Student: The target is a secreted protein from Streptomycetaceae.

Target sequence: MSAAVAGLATLAGVSVAAADDPPTTPPASAPPVAVEDYGYPQADRILTEKGIKLKKGDGHILLVDCDQTAQQIRVQTVKDDSVGRQGTYCFEALAKTGRLTLELPRVFAVEAADHPVSADLTANGETTTVNVPQGGFESVGEGTVGGARSVLVELRVTG

Starting minibinder: NEERLREEIKIHAELFVQLSPKQRVKFLKKFLEGMDVKEVGRVLKKQQGDPFVKAVLEVFEAQ

Backbone model:
């Protein structure tokens, strides 16, 4: 579609020889960045029924009912019935690595199971990463001394 | 500052009651790692009705 390039040539007068990019097809736009994560299945229902917003992941970290198996990642948050938030959310890792983006306010502790875990929490516009060793327990956010109320925004299994 | 410590104790006490018995031990340990032991002892004796406070005092008194 050199016509688009011709249009580009008219626009740029030149300055854009580097233009490229959008060139040869219209909306042109084959996505230059591939995201390998997928939307978490039934996320809208889970938000309504369990009070946690699950976004995208690689399928290796699943929200599960707590205490149904021995090796669960446990995330502690402040229970709030007025918005449907539970006090504990549990996850299973299906592989040695995994990632899941989410929004869960007021998380104050994370406990790993048979794999180490990293958690990203956001407070006051700043994101902090907390690493939890295999079998470990870490206080995070408002569960730390002087810590701010924080939103858990990503959970990873890291080995 | 005693006032800040009391506020932290109150916040942590409210979180503590949501935890399972095994997690309460781990949470208490993390709380104590971040605290000035002498000041904590003084403040906690004034708040002995709270389960978290009682658990902390038991650790100090067992030493």
């Amino acid at each position: 579609m050199s016509a688009a390039v011709a249009g580009l040539a008219t626009l740029a007068g030149v300055s854009v020889a580097a233009a490229d990019d959008p060139p040869t097809t219209p909306p042109a736009s084959a996505p230059p960045v591939a995201v390998e994560d997928y939307g978490y299945p039934q996320a809208d229902r889970i938000l309504t029924e369990k009070g946690i917003k699950l976004k995208k992941g690689d399928g290796h970290i699943l929200l599960v009912d707590c205490d149904q198996t021995a090796q669960q990642i446990r995330v502690q948050t402040v229970k709030d019935d007025s918005v449907g938030r539970q006090g504990t959310y549990c996850f299973e890792a299906l592989a040695k690595t995994g990632r899941l983006t989410l929004e869960l306010p007021r998380v104050f502790a994370v406990e790993a199971a048979d794999h180490p875990v990293s958690a990203d929490l956001t407070a006051n516009g700043e994101t902090t990463t907390v690493n939890v060793p295999q079998g470990g327990f870490e206080s995070v956010g408002e569960g730390t001394v002087g810590g701010a109320r924080s939103v858990l925004v990503e959970l990873r299994v890291t080995g | 500052n005693e006032e800040r410590l009391r506020e932290e104790i109150k916040i942590h006490a409210e979180l503590f009651v949501q935890l399972s018995p095994k997690q309460r031990v781990k949470f208490l340990k993390k709380f104590l790692e971040g605290m000035d032991v002498k000041e904590v002892g003084r403040v906690l004796k004034k708040q002995q009705g709270d389960p978290f406070v009682k658990a902390v005092l038991e650790v100090f008194e067992a030493q």

Tutor: Every structure and every effect on binding here is a computational prediction, not a measurement.

Student: Binder E8 rests against target V145 and hydrogen-bonds to the backbone of G146. Is E8->L an upgrade over the starting design, our first template?

Tutor: No, it's a predicted downgrade. Leucine only grazes those residues, and its hydrocarbon side chain cannot make the hydrogen bond, which probably explains the loss.

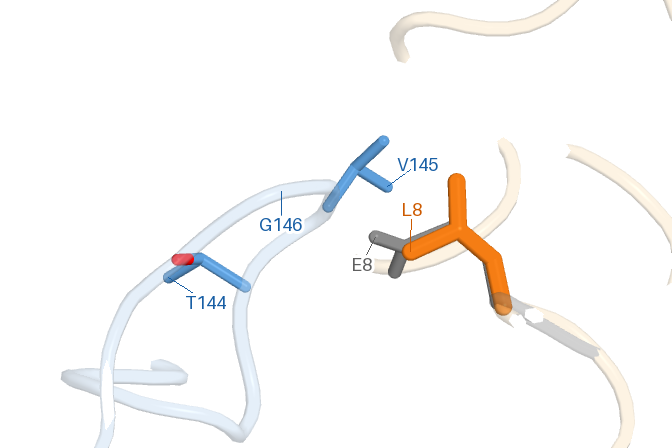
E8->L near target T144, V145 and G146, with the old side chain gray, the new one orange and target residues blue. Here and below, any dashes link polar atoms that lie close in one sampled model; the text follows the consensus of the predictions, so the two can differ.

Student: Binder F27 lies against target F108, F137 and G143. Is the F27->L variant worth synthesizing for tighter binding?

Tutor: No, it's expected to bind worse. Leucine merely brushes target F137, S139 and G143, and binder L15 and Q23 lose packing, although Q18 gains contacts. This aromatic patch seems to need the broad ring.

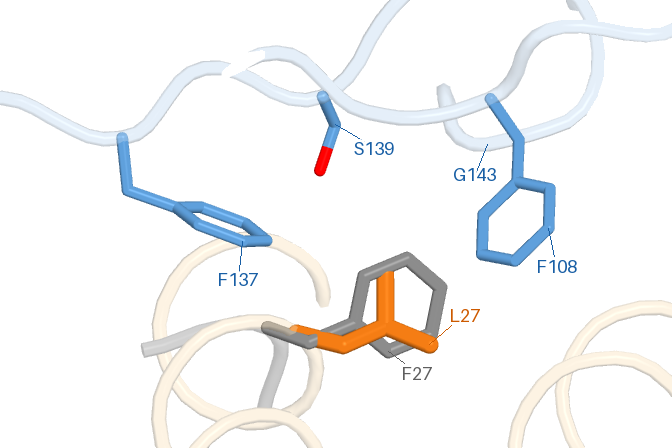
F27->L beside target F108, F137, S139 and G143.

Student: Binder L15 contacts target F108 and E142, while binder G34 skims target V145. Would L15->A with G34->L make a stronger or weaker binder?

Tutor: Much weaker, by prediction, with no reliable bound arrangement. Alanine may leave a hydrophobic gap, or leucine may crowd its surroundings; the effects can't be separated.

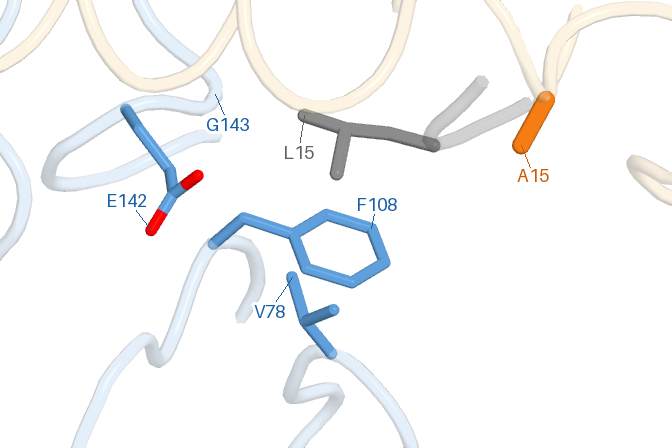
L15->A, overlaid on the template's pose, near target V78, F108 and E142.

Student: Binder loop residue L19 touches target Q76 and F108. True or false: L19->F would favor binding.

Tutor: False; it's predicted to disfavor binding. The ring additionally reaches target A109 and F137, but binder F27 loses target F108, and binder Q23 stops packing against target Q76. The extra bulk may displace useful neighbors.

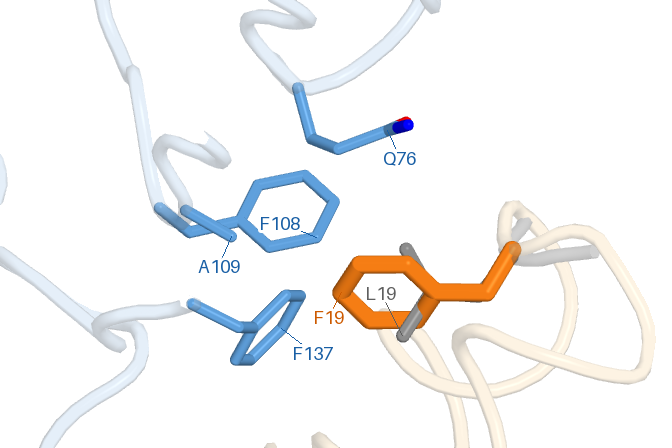
L19->F among target Q76, F108, A109 and F137.

Student: Binder H12 sits against target G143 and hydrogen-bonds to its backbone. Is H12->N an upgrade?

Tutor: No, it's a computed downgrade. Asparagine hardly touches target G143. Though polar, it is probably too short to keep the bond.

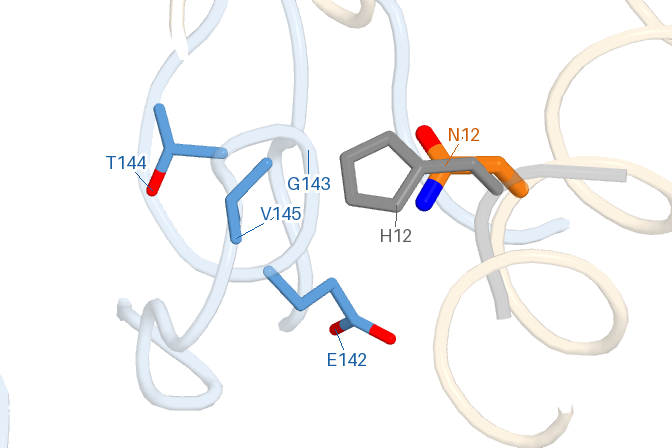
H12->N beside target E142, G143, T144 and V145.

Student: Binder K30 leans on target F137 and forms a salt bridge with E138. Is K30->N worth making together with L19->S, which replaces the leucine against target Q76 and F108?

Tutor: No, predicted binding is far worse, and no dependable pose emerges. Losing both a positive charge and hydrophobic surface could explain that, though each substitution's share is unknown.

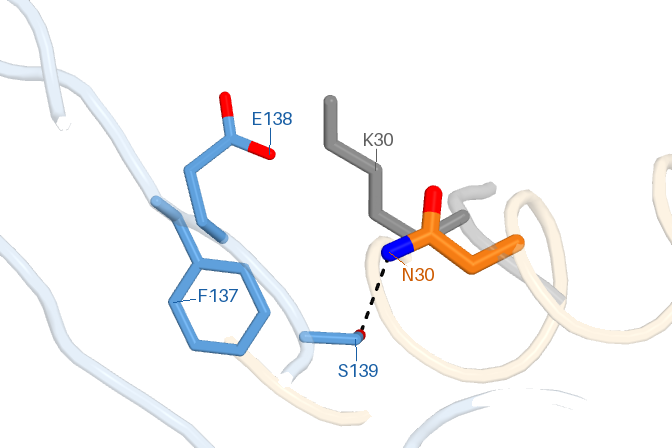
K30->N near target F137, E138 and S139.

Student: Binder Q18 hydrogen-bonds to the target backbone at T77 and K79 and touches V78; binder M35 contacts target V145. Is Q18->I with M35->Y stronger or weaker?

Tutor: Far weaker, as modelled. Isoleucine meets target V78 and F108, and tyrosine keeps target V145. The missing backbone bonds are a plausible cause, but the tyrosine may contribute.

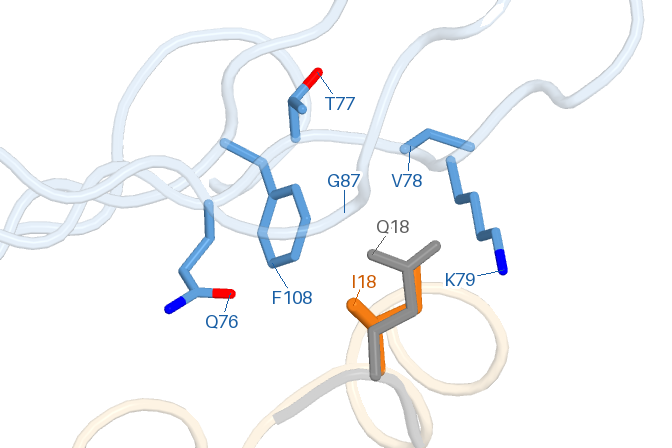
Q18->I near target T77, V78, K79 and F108.

Student: Binder F31, on helix 2, only grazes target V145. True or false: F31->Y would favor binding.

Tutor: False; it's expected to disfavor binding. Tyrosine sits more firmly against that valine, so the contacts don't explain the decline.

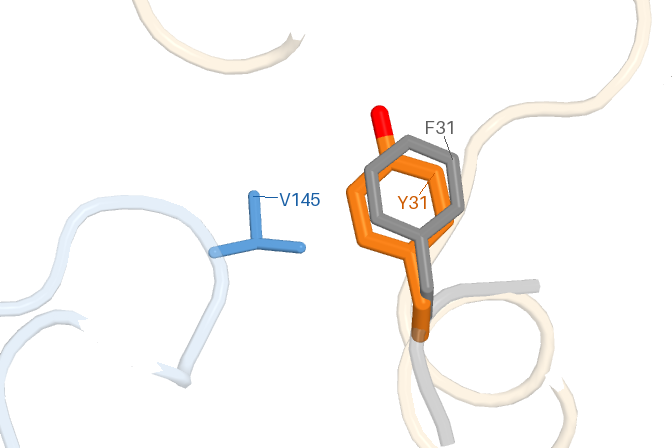
F31->Y beside target V145.

Student: Binder L28, also on helix 2, has no lasting contact with the target. Is L28->A an upgrade?

Tutor: Yes, a large predicted upgrade, and this variant becomes the template. Alanine makes no steady contact either, and binder M35 loses its packing against target V145, so contacts don't account for the gain. A smaller side chain may let the binder's helices settle together more favorably.

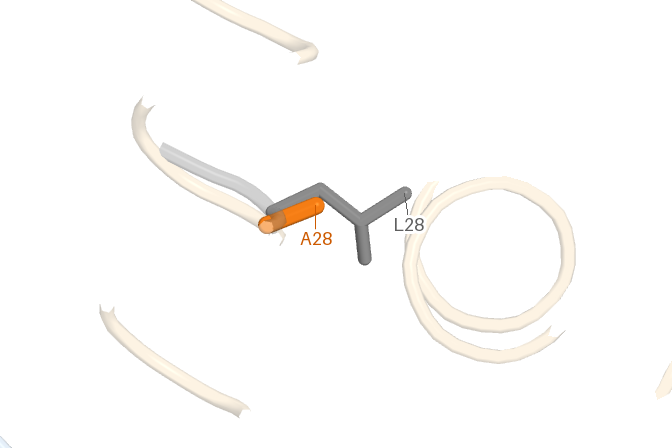
L28->A, with no target residue close enough to draw.

Student: Binder Q18 still bonds to the target backbone at T77 and K79, and binder K30 lies along target F137 and pairs with E138. Is Q18->V with K30->R worth synthesizing?

Tutor: No, it's predicted to bind worse. Arginine keeps the salt bridge, bonds to target F137's backbone and touches S139, while valine just skims target F108. Losing glutamine's hydrogen bonds is the likelier cause, though it isn't isolated.

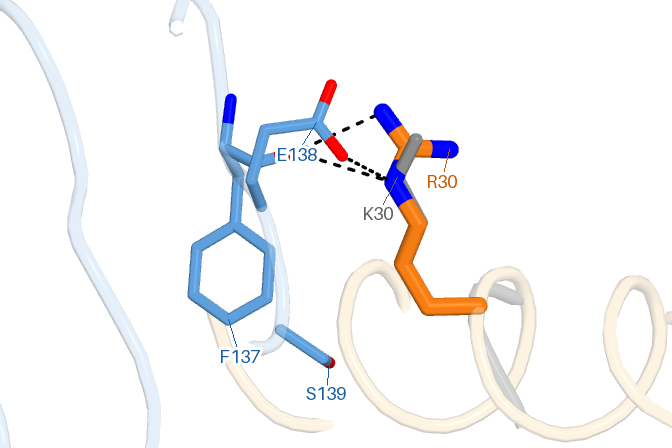
K30->R beside target F137, E138 and S139.

Student: E8->D shortens the binder side chain that reaches target V145 and G146. Stronger or weaker?

Tutor: Neither; predicted binding is comparable, so the template keeps E8. Aspartate gives up packing against target V145 but retains the G146 backbone bond, and binder H12 picks up target T144. Compared with leucine, this suggests the bond is what counts.

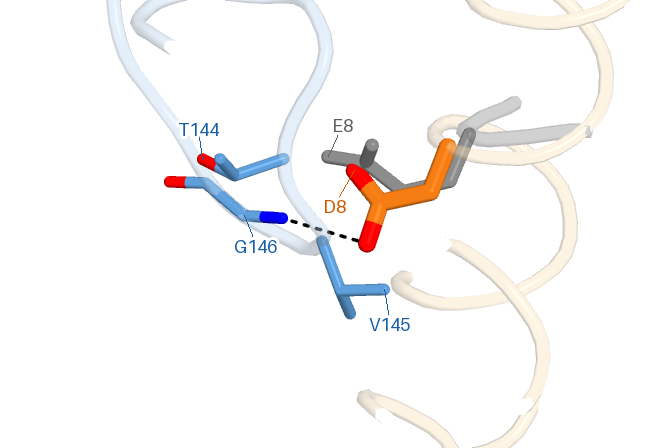
E8->D near target T144, V145 and G146.

Student: Binder K54 and F60, on helix 4, make no steady target contact. True or false: K54->R with F60->L would favor binding.

Tutor: True, by prediction, and both join the template. Neither new residue engages the target, but binder H12 and M35 now rest against target V145. The effect may be indirect, through helix packing, and could come from either substitution or both.

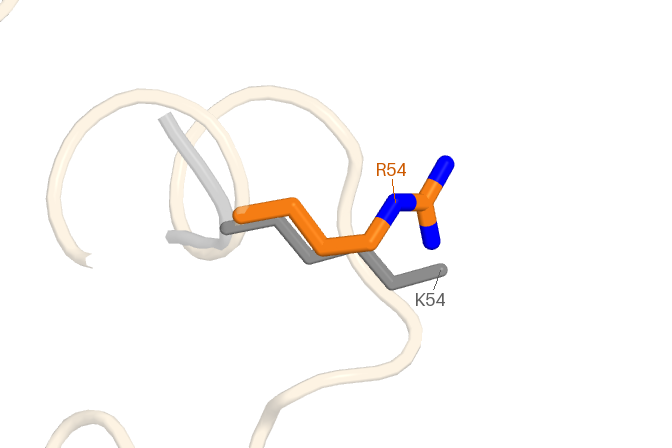
K54->R, with no target residue within drawing range.

Student: Binder E8 meets target V145 and G146, and binder F27 covers target F108, F137 and G143. Is E8->I with F27->M an upgrade over this template?

Tutor: No, it's a large computed downgrade. Isoleucine keeps only target V145, and methionine only target F137. The lost hydrogen bond and lost ring probably both matter, given the earlier single substitutions.

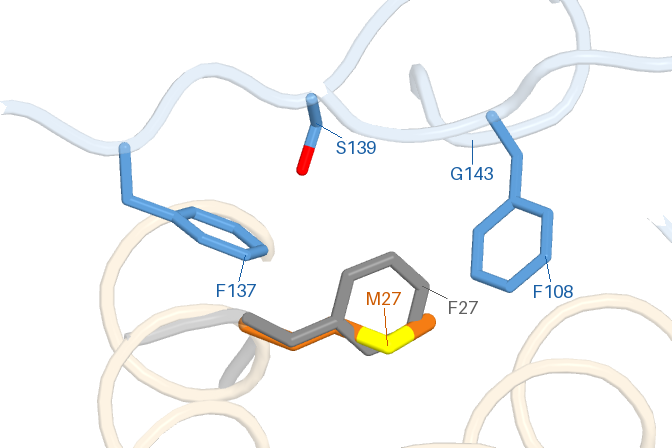
F27->M near target F108, F137, S139 and G143.

Student: Binder E8 bonds to the target backbone at G146, and binder Q18 does so at T77 and K79. Is E8->S with Q18->D worth making?

Tutor: No, it's expected to bind worse. Serine touches target V145 and aspartate scarcely reaches target K79. Both seem too short for the original bonds, and aspartate also lacks glutamine's hydrogen-bond donor.

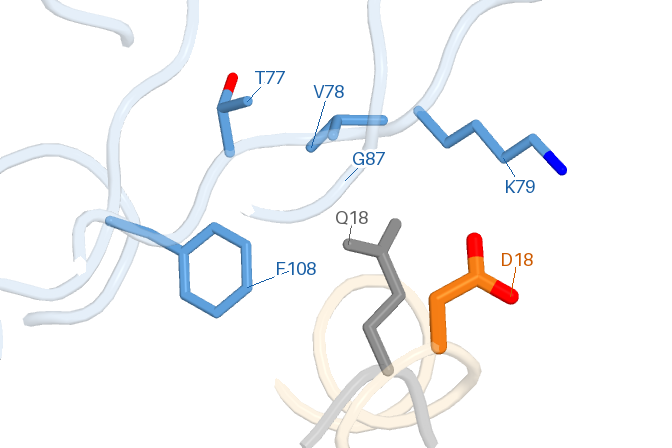
Q18->D beside target T77, V78 and K79.

Student: Binder E61, on helix 4, has no regular target partner. Would E61->D make a stronger or weaker binder?

Tutor: Neither, as modelled, so the template stands. Aspartate also stays off the interface and keeps the charge, which may be why little changes.

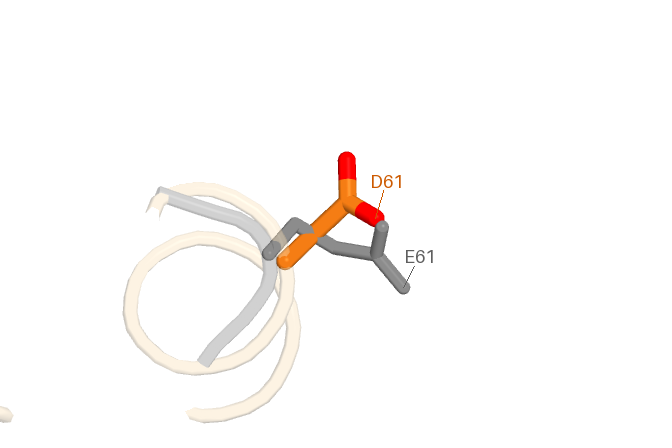
E61->D, with no target residue near enough to show.

Student: N1, at the binder's tip, has no stable target contact. True or false: N1->S would favor binding.

Tutor: False; predicted binding is about the same, and N1 stays. Serine finds no partner either, so this position probably matters little.

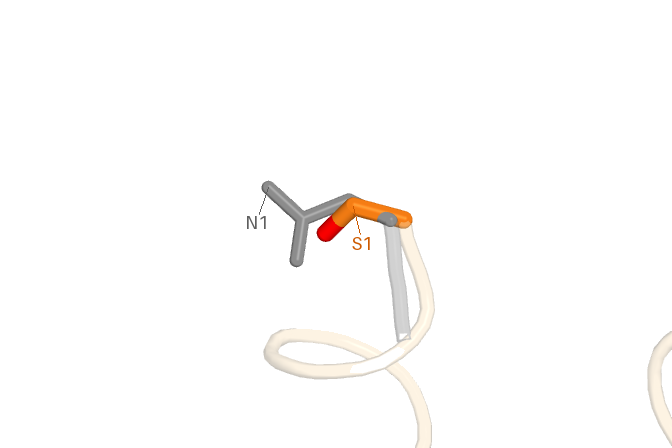
N1->S, with no target residue in drawing range.

Student: Binder K46, on helix 3, likewise lacks a steady target contact. Is N1->S plus K46->E an upgrade?

Tutor: No, it's a predicted sideways move and isn't kept. Neither new residue engages the target, which may be why the charge reversal is tolerated.

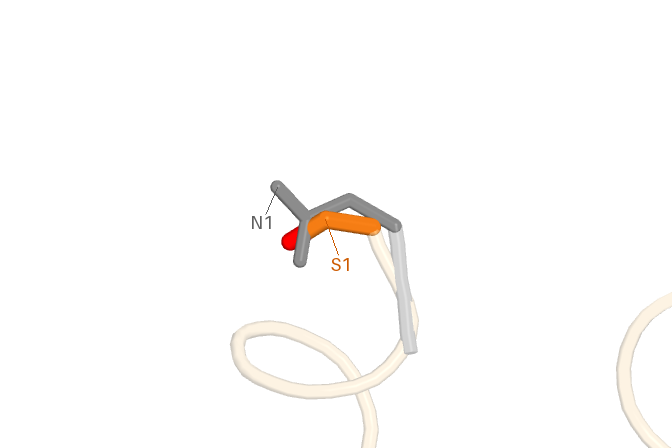
N1->S in the paired variant, with no target residue close enough to draw.

Student: Binder A28 and G41, on helices 2 and 3, have no persistent target contacts. Is A28->L with G41->R worth synthesizing?

Tutor: No, it's predicted to bind far worse. Both remain off the interface, but binder F27 loses contact with target G143. Restoring leucine plausibly undoes the earlier gain, though arginine may also disturb the fold.

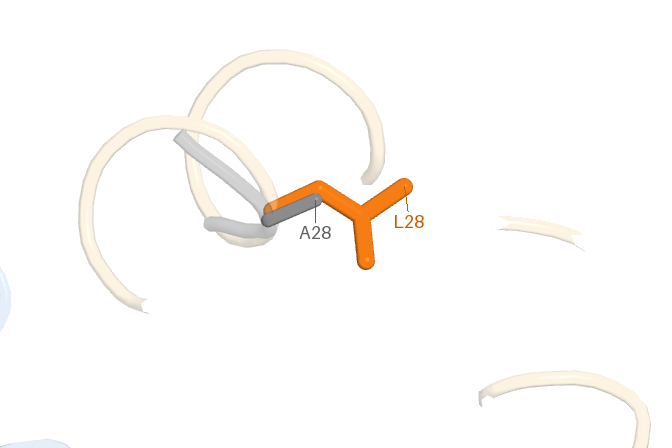
A28->L, with no target residue near enough to show.

Student: Which design is best overall?

Tutor: The template carrying L28->A, K54->R and F60->L. Its predicted binding is far better than the starting design's, and its interface is modelled with confidence.

Final sequence: NEERLREEIKIHAELFVQLSPKQRVKFAKKFLEGMDVKEVGRVLKKQQGDPFVRAVLEVLEAQ

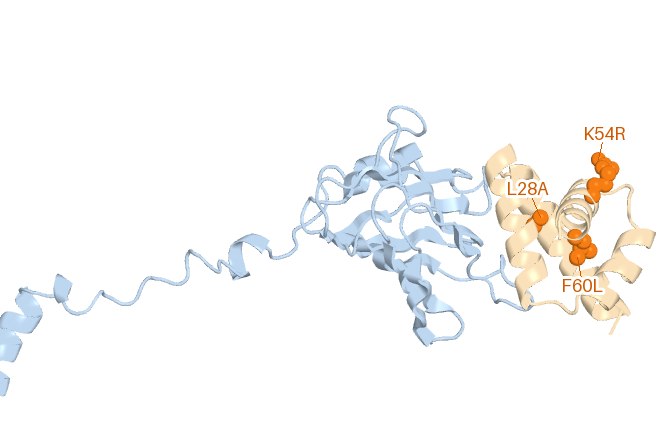
The final complex, with the target pale blue, the binder pale orange and the changed side chains as orange spheres.

Student: What does this target want from a binder?

Tutor: The predictions favor a hydrophobic center over target F108 and F137, made of binder L15, L19 and the aromatic F27. Around it, they favor polar side chains that reach the target's backbone: glutamate or aspartate at binder position 8 for target G146, histidine at 12 for target G143, and probably glutamine at 18 for target T77 and K79.

The best design also keeps salt bridges from binder K26 and K30 to target E111 and E138, respectively, and hydrogen bonds from binder Q23 to target Q76 and E111, though no variant isolates their value. Binder F31 and M35 cover target V145.

Away from the interface, the predictions favor a small alanine at binder position 28, and R54 together with L60. They argue against trading the backbone-bonding residues for greasy ones or ones that fall short, removing the ring at 27, enlarging 19 to phenylalanine, or adding a hydroxyl at 31.